# Side-chain substitutions in a minibinder against a thermonuclease family protein

The target is a thermonuclease family protein from Rhodobacterales.

Target sequence: MVTIAEANEITGKVTHVRDADTIEVNGIPIRFNGVDAPDKGQVNYYAGKEWVQNNYLGRKVKCILTGAKTYDRWVGTCYGAKGENISVRVIGAGWARDCPRYSGGKYRKYETARSRSVPMKKYCR

Starting binder sequence: EPEPDFSPRQRRDMRRMKRTMRNVSPAQRRQMIRLMLRNGPVRGPGDPDQPPYTPAQVRWMARFLA

Modelled complex:
Amino acid sequence: MVTIAEANEITGKVTHVRDADTIEVNGIPIRFNGVDAPDKGQVNYYAGKEWVQNNYLGRKVKCILTGAKTYDRWVGTCYGAKGENISVRVIGAGWARDCPRYSGGKYRKYETARSRSVPMKKYCR
Amino acid sequence: EPEPDFSPRQRRDMRRMKRTMRNVSPAQRRQMIRLMLRNGPVRGPGDPDQPPYTPAQVRWMARFLA
């Protein structure tokens, strides 16, 4: 029997943006699965964070969760009010890159030159 | 079940989790806890240095967070 995955979703306002690959929805921290943004101190860290703030802070989003991480964070994929995949938008705007170990490579086609300039982390390989 | 051992960092993370989960409805909280019980701790990007919670720890956390 084919089972449609249970809707493990949370809907709410973005209350804080930690960086370009991590937001808080109703105070719940959510790490975008398969997406990797610059670390603090790397080029474009603040620009990417600000882009996500400008587009999503205070706005309603829907996140489909895949599970909890070992810290206080959850892992998932978030969608804006128009149904747009936020991970696709962040990568397409150049502020993060595909993390193929966790995405299976599915965001690679949305990368730009700016997003490909983000250093590839070992854990993404 | 008896309380499993948690490290001080794990206890701080659990307390933070409980505080933040007050911000979702009881129905959403139950869904998130069910996900945690079904899938266990998930390794995400940037998490290679953290040991996963054991199944016993996850079961206890689920009751703690409820």

All structures and binding effects here are computed predictions, and experiments might show otherwise.

## 1. p.Asn23Gln/p.Met32Gln

Predicted binding is essentially unchanged by p.Asn23Gln/p.Met32Gln, so the starting design remains the incumbent, the best so far. In a shifted pose, binder residue 23 trades its hydrogen bond to the backbone of target Asn26 for contact with Ile28. Gln32 lies against target Leu65 and Trp74, as methionine does, and adds a hydrogen bond to Lys69. Gains and losses may cancel.

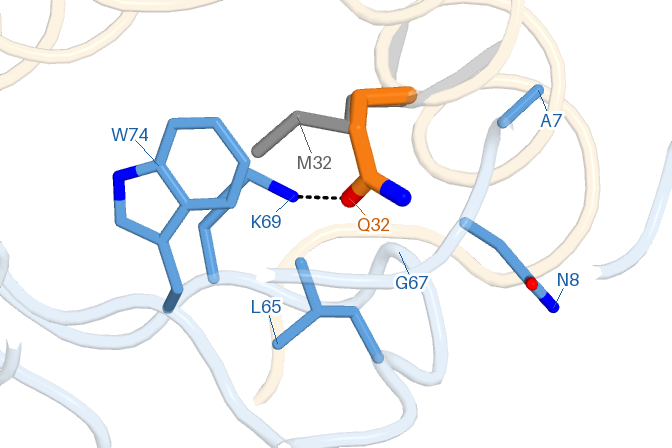
p.Met32Gln near target Leu65, Lys69 and Trp74, with the old binder overlaid on the new pose (old side chain gray, new orange, target blue). Dashes in these pictures mark polar contacts in a single prediction; only those that persist from model to model count as bonds in the text.

## 2. p.Thr20Ser/p.Gly40Leu

The p.Thr20Ser/p.Gly40Leu variant is predicted to bind more strongly than the incumbent and replaces it. Losing a methyl group, residue 20 in the binder's first helix moves its contact from target Gly27 to Ile28. Leu40 finds no lasting partner but may restrict the binder's loop. Neither substitution can be credited alone.

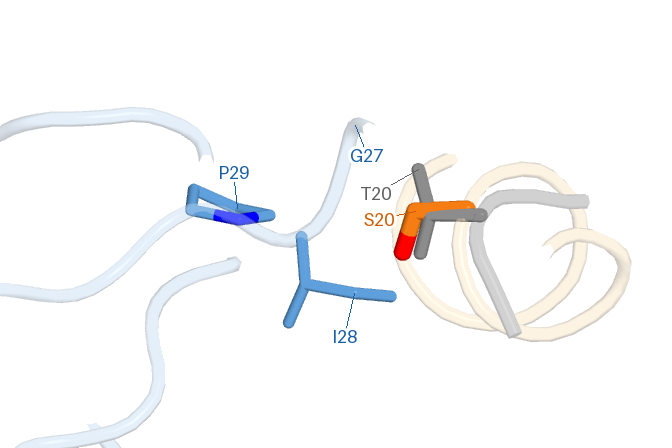
p.Thr20Ser beside target Gly27, Ile28 and Pro29.

## 3. p.Met32Val

With p.Met32Val, the binder is expected to bind far less readily. Met32, in its second helix, rests on target Leu65 and Trp74, whereas the variant cannot be placed reliably. Since glutamine is tolerated in variant 1, short, branched valine probably lacks the necessary reach or flexibility.

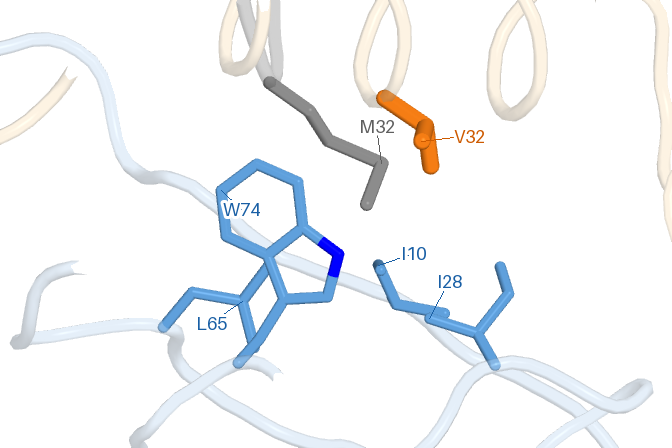
p.Met32Val with target Ile10, Ile28, Leu65 and Trp74.

## 4. p.Gln31Met

For p.Gln31Met, the computed verdict is an equivalent binder, and the incumbent stays. This second-helix position extends its contact from target Ala7 to Asn8 and Glu9 as well. Possibly offsetting that, binder Ser20 leaves target Ile28, and binder Gln28 loses its hydrogen bond to the target's Glu9 backbone.

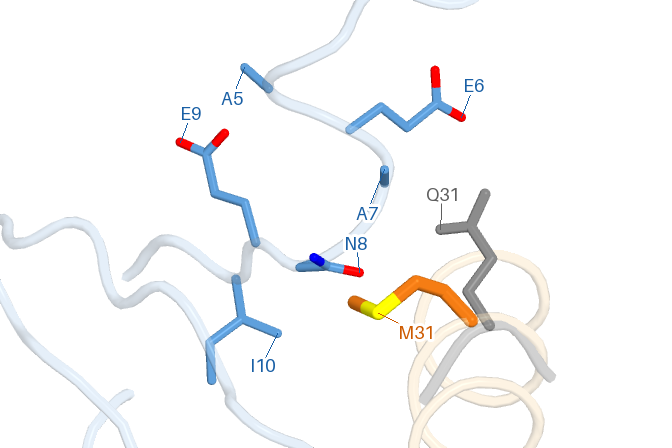
p.Gln31Met alongside target Ala7, Asn8 and Glu9.

## 5. p.Tyr53Trp

The predicted change for p.Tyr53Trp is a large decrease in binding. In the binder's loop, Tyr53 leans on target Lys69 and hydrogen-bonds to the Tyr71 backbone. Tryptophan engages target Thr70 instead, and the pose shifts. The bulkier ring, lacking a hydroxyl, apparently cannot reproduce tyrosine's anchoring geometry.

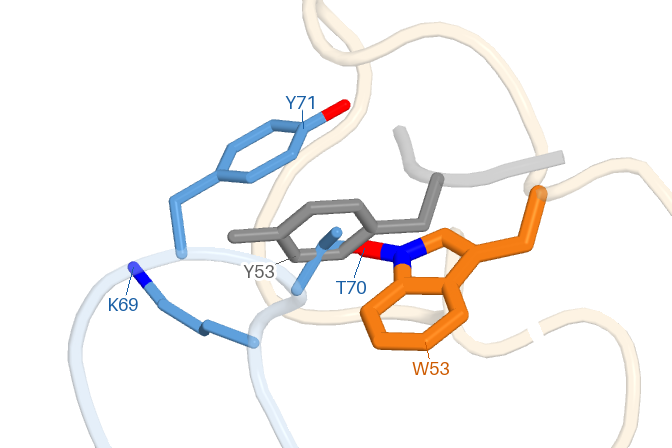
p.Tyr53Trp near target Lys69, Thr70 and Tyr71.

## 6. p.Gly44Asp/p.Pro45Asp

Modelled binding of p.Gly44Asp/p.Pro45Asp is on par with the incumbent, which is retained. Binder loop residue 45 exchanges packing against target Arg31 and Tyr102 for a hydrogen bond to Thr70 and contact with Tyr71. The backbone of residue 44, previously only grazing the target, bonds to its Tyr102. New polar contacts may compensate for lost packing.

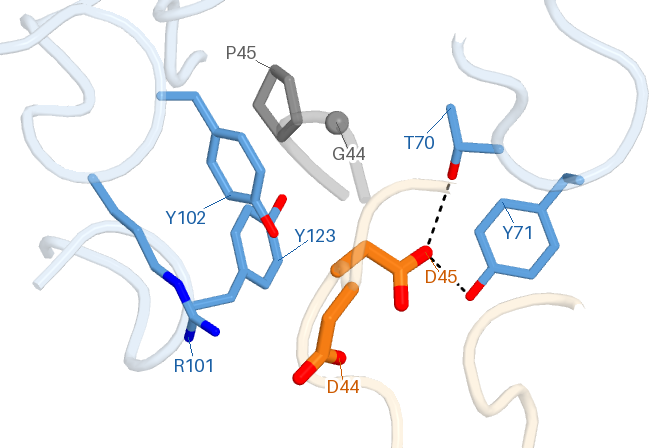
p.Gly44Asp/p.Pro45Asp near target Thr70, Tyr71 and Tyr102, with the old binder overlaid on the new pose.

## 7. p.Arg9Trp

Carrying p.Arg9Trp, the binder is predicted to bind less readily. Either side chain reaches from the first helix to target Tyr71, but in the variant binder Tyr53 loses its hold on target Lys69 and the Tyr71 backbone. The rigid indole may crowd out that anchor.

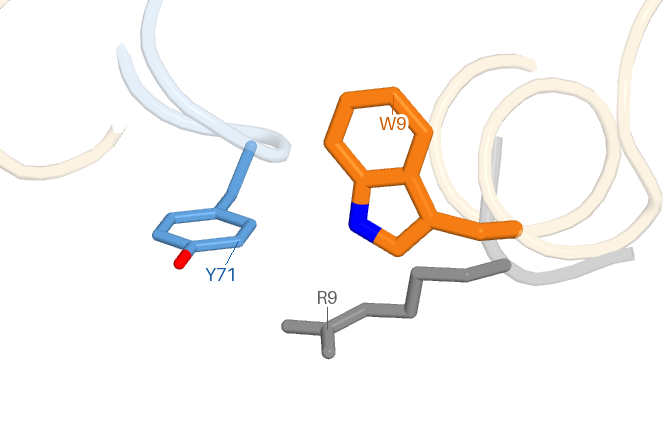
p.Arg9Trp beside target Tyr71.

## 8. p.Asp13Tyr/p.Gly44Leu

The prediction for p.Asp13Tyr/p.Gly44Leu is an equivalent binder, so neither substitution is kept. First-helix residue 13 still touches target Tyr71 and Asp72, now without a like charge, and Leu44 adds packing against target Lys69 and Thr70. Binder Arg9 loses contact with target Tyr71, perhaps cancelling these benefits.

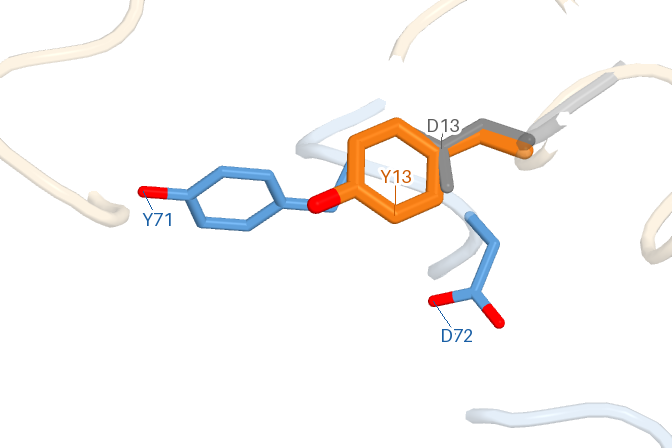
p.Asp13Tyr with target Tyr71 and Asp72.

## 9. p.Asn23Thr

Predicted binding decreases with p.Asn23Thr. Threonine preserves asparagine's hydrogen bonds and packing with target Asn26, so these contacts do not explain the loss. Its branched side chain may suit the binder's first helix less well.

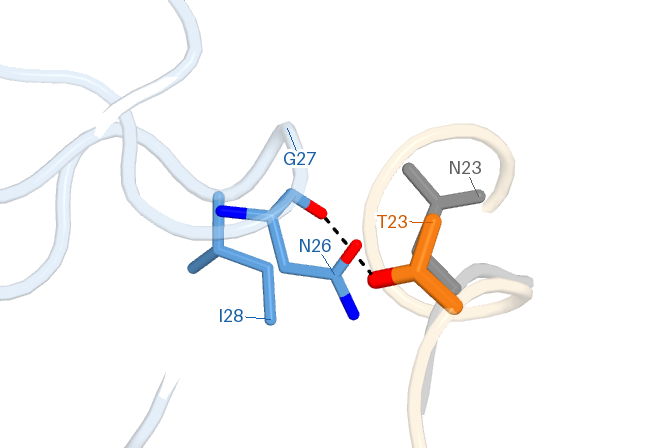
p.Asn23Thr near target Asn26, Gly27 and Ile28.

## 10. p.Pro41Gly

The p.Pro41Gly variant has stronger modelled binding and becomes the incumbent. Neither residue makes sustained contact with the target, leaving no direct explanation. Glycine permits backbone angles that proline forbids, which may help the binder's loop settle.

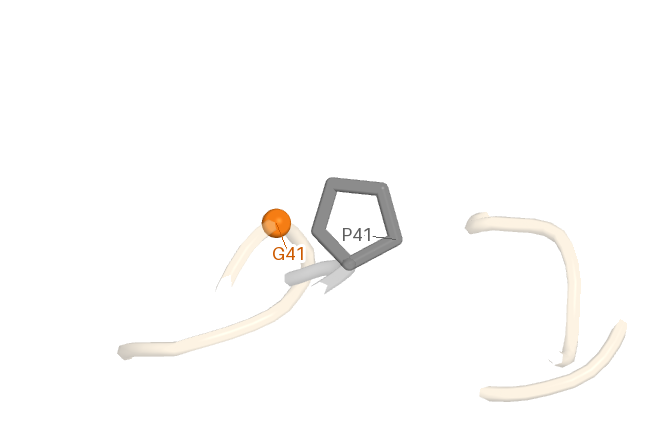
p.Pro41Gly, with no target residue close enough to draw.

## 11. p.Asn23His/p.Pro45Ser

With p.Asn23His/p.Pro45Ser, the binder is expected to bind far less readily, and no dependable pose emerges. The incumbent's Asn23 hydrogen-bonds to target Asn26, while its Pro45 nestles among target Arg31, Val75, Tyr102 and Tyr123. Disturbing both sites may be too costly, although their separate effects are unknown.

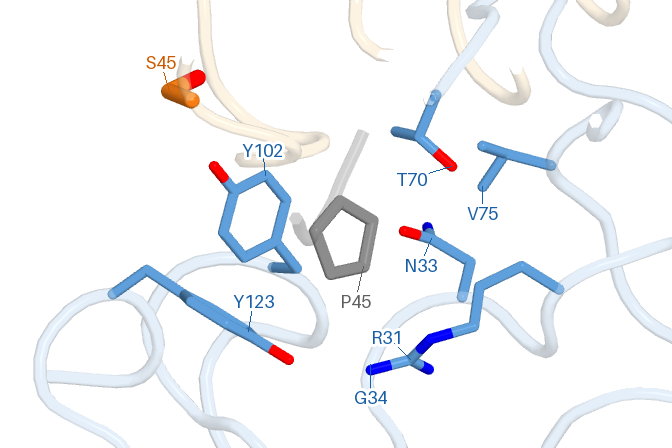
p.Pro45Ser overlaid on the earlier pose, near target Arg31, Val75, Tyr102 and Tyr123.

## 12. p.Met36Ile

For p.Met36Ile, the computed verdict is a severely impaired binder. Met36 extends from the second helix to target Lys69 and Trp74; with isoleucine, the binder's placement becomes uncertain. As at position 32, branching near the backbone seems a poor replacement for a long, flexible chain.

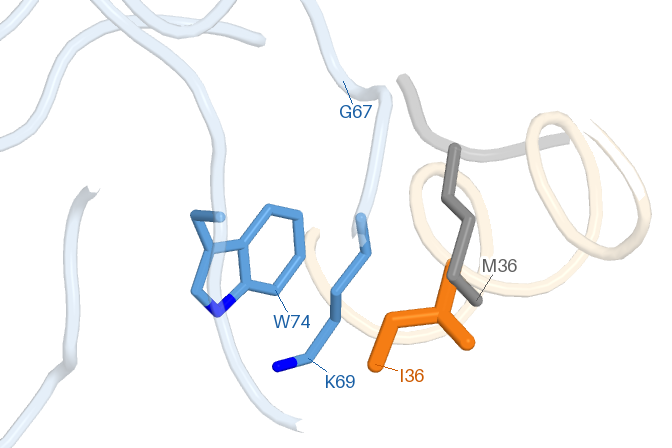
p.Met36Ile with target Gly67, Lys69 and Trp74.

## 13. p.Asp13Trp/p.Gly44Met

Predicted binding falls sharply with p.Asp13Trp/p.Gly44Met. The incumbent's Asp13 touches target Tyr71 and Asp72, and its Gly44 backbone bonds to target Tyr102, but the variant has no reliable pose. Variant 8 tolerates large residues at both positions, so shape, or the loop's since-acquired Gly41, may matter more than bulk alone.

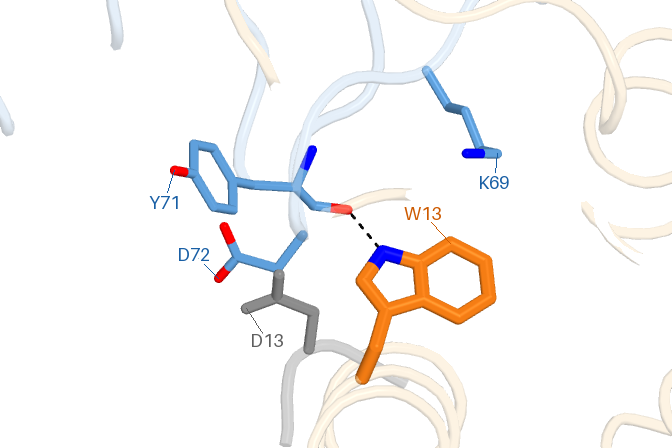
p.Asp13Trp near target Lys69, Tyr71 and Asp72.

## 14. p.Met17Gln/p.Asn39Thr

The p.Met17Gln/p.Asn39Thr variant roughly matches the incumbent in predicted binding and is not adopted. First-helix residue 17 stays against target Asp72 and replaces packing on Lys69 with a hydrogen bond. Loop residue 39 keeps its contact with target Gly67 and adds a bond to that backbone. Such bonds may merely repay the cost of displacing water.

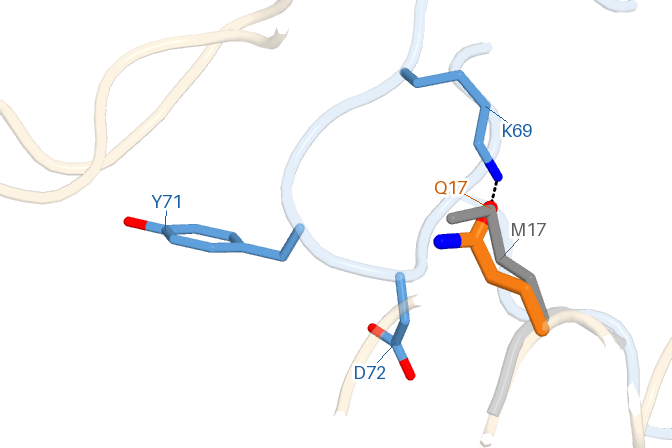
p.Met17Gln beside target Lys69, Tyr71 and Asp72.

## 15. p.Arg34Glu/p.Gln50Asp

Bearing p.Arg34Glu/p.Gln50Asp, the binder is predicted to bind more readily, and both substitutions enter the incumbent. Second-helix residue 34 has no persistent target partner in either form, and loop residue 50 touches target Tyr71 in both. Contacts do not explain the gain; reducing the arginine-rich binder's positive charge might.

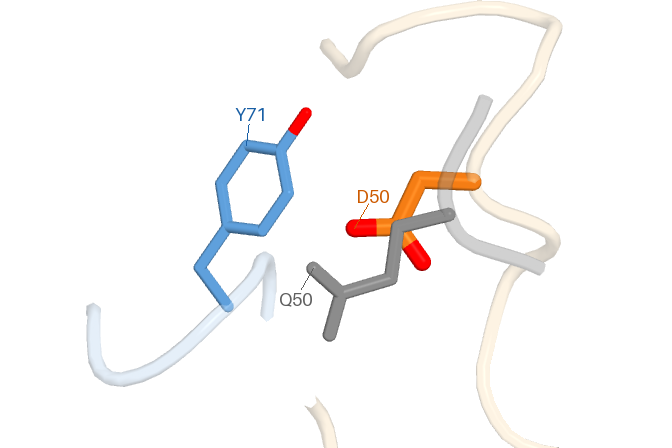
p.Gln50Asp next to target Tyr71.

## 16. p.Gln28Arg

The prediction for p.Gln28Arg is a greatly impaired binder. Second-helix Gln28 hydrogen-bonds to the backbone of target Glu9, whereas arginine bonds to the target's Gly67 backbone and lies against Trp74. The pose shifts and first-helix contacts with target Asp72 and Asn26 are lost, suggesting that the longer, charged chain pulls the helices out of register.

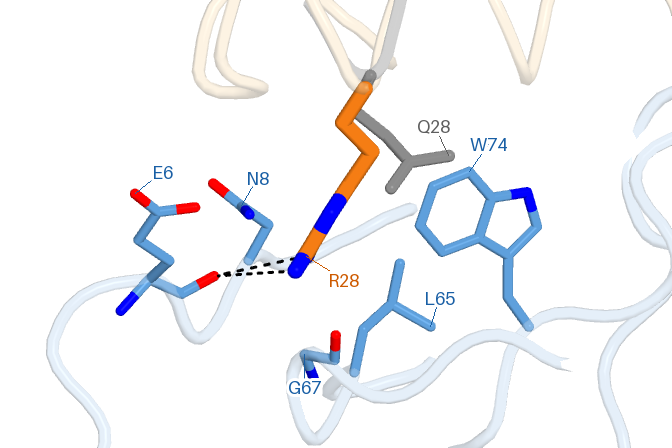
p.Gln28Arg near target Gly67 and Trp74, with the old binder overlaid on the new pose.

## 17. p.Asp13Gln/p.Pro45Asp

The computed change for p.Asp13Gln/p.Pro45Asp is a large decrease in binding. The binder adopts a different pose, with residue 13 leaving target Tyr71 and Asp72, and residue 45 leaving the patch around target Tyr102. Asp45 forms a salt bridge with target Lys13, which Gln13 only brushes. Because Asp45 is tolerated in variant 6, its effect may depend on the surrounding sequence.

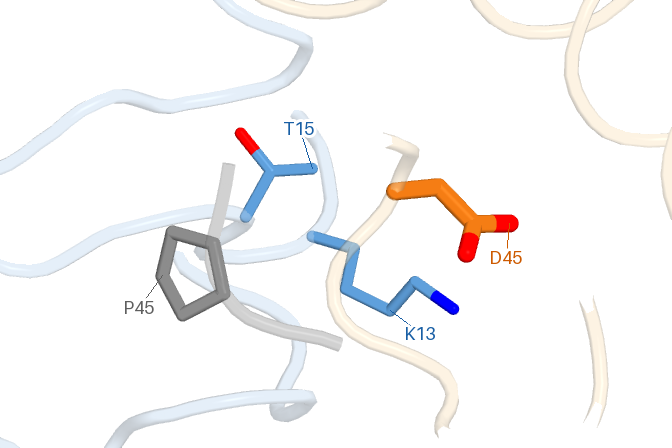
p.Pro45Asp near target Lys13 and Thr15, with the old binder overlaid on the new pose.

## What the predictions favor

The best design is variant 15, which carries p.Thr20Ser/p.Arg34Glu/p.Gly40Leu/p.Pro41Gly/p.Gln50Asp and is predicted to bind far better than the starting design.

Final binder sequence: EPEPDFSPRQRRDMRRMKRSMRNVSPAQRRQMIELMLRNLGVRGPGDPDDPPYTPAQVRWMARFLA

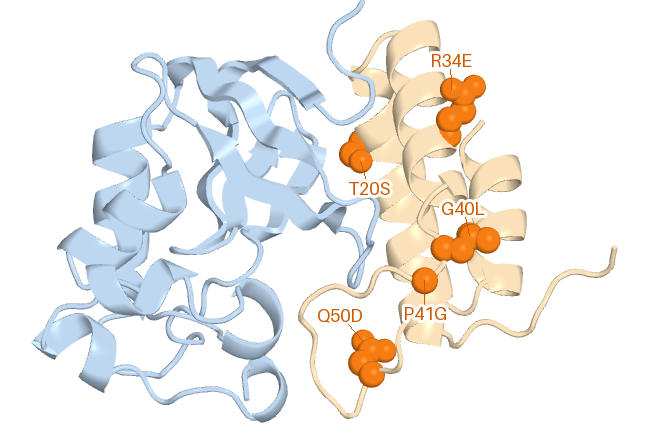
The final complex, with the target pale blue, the binder pale orange and the substituted side chains as orange spheres.

The predictions favor long, unbranched side chains at binder positions 32 and 36, where methionines together cover target Leu65, Lys69 and Trp74. Around them, binder Asn23, Gln28 and Tyr53 supply hydrogen bonds to the target backbone at Asn26, Glu9 and Tyr71, respectively. Binder Pro45 fits against target Tyr102 and Tyr123, and no variant replacing it improves predicted binding.

The modelled gains come with small or peripheral changes to the binder: Ser20 with Leu40, flexible Gly41, and acidic Glu34 with Asp50. The predictions argue against valine at 32, isoleucine at 36 and threonine at 23, all branched near the backbone, and against tryptophan at 9 or 53 and arginine at 28, whose larger side chains appear to disrupt existing hydrogen bonds to the target backbone.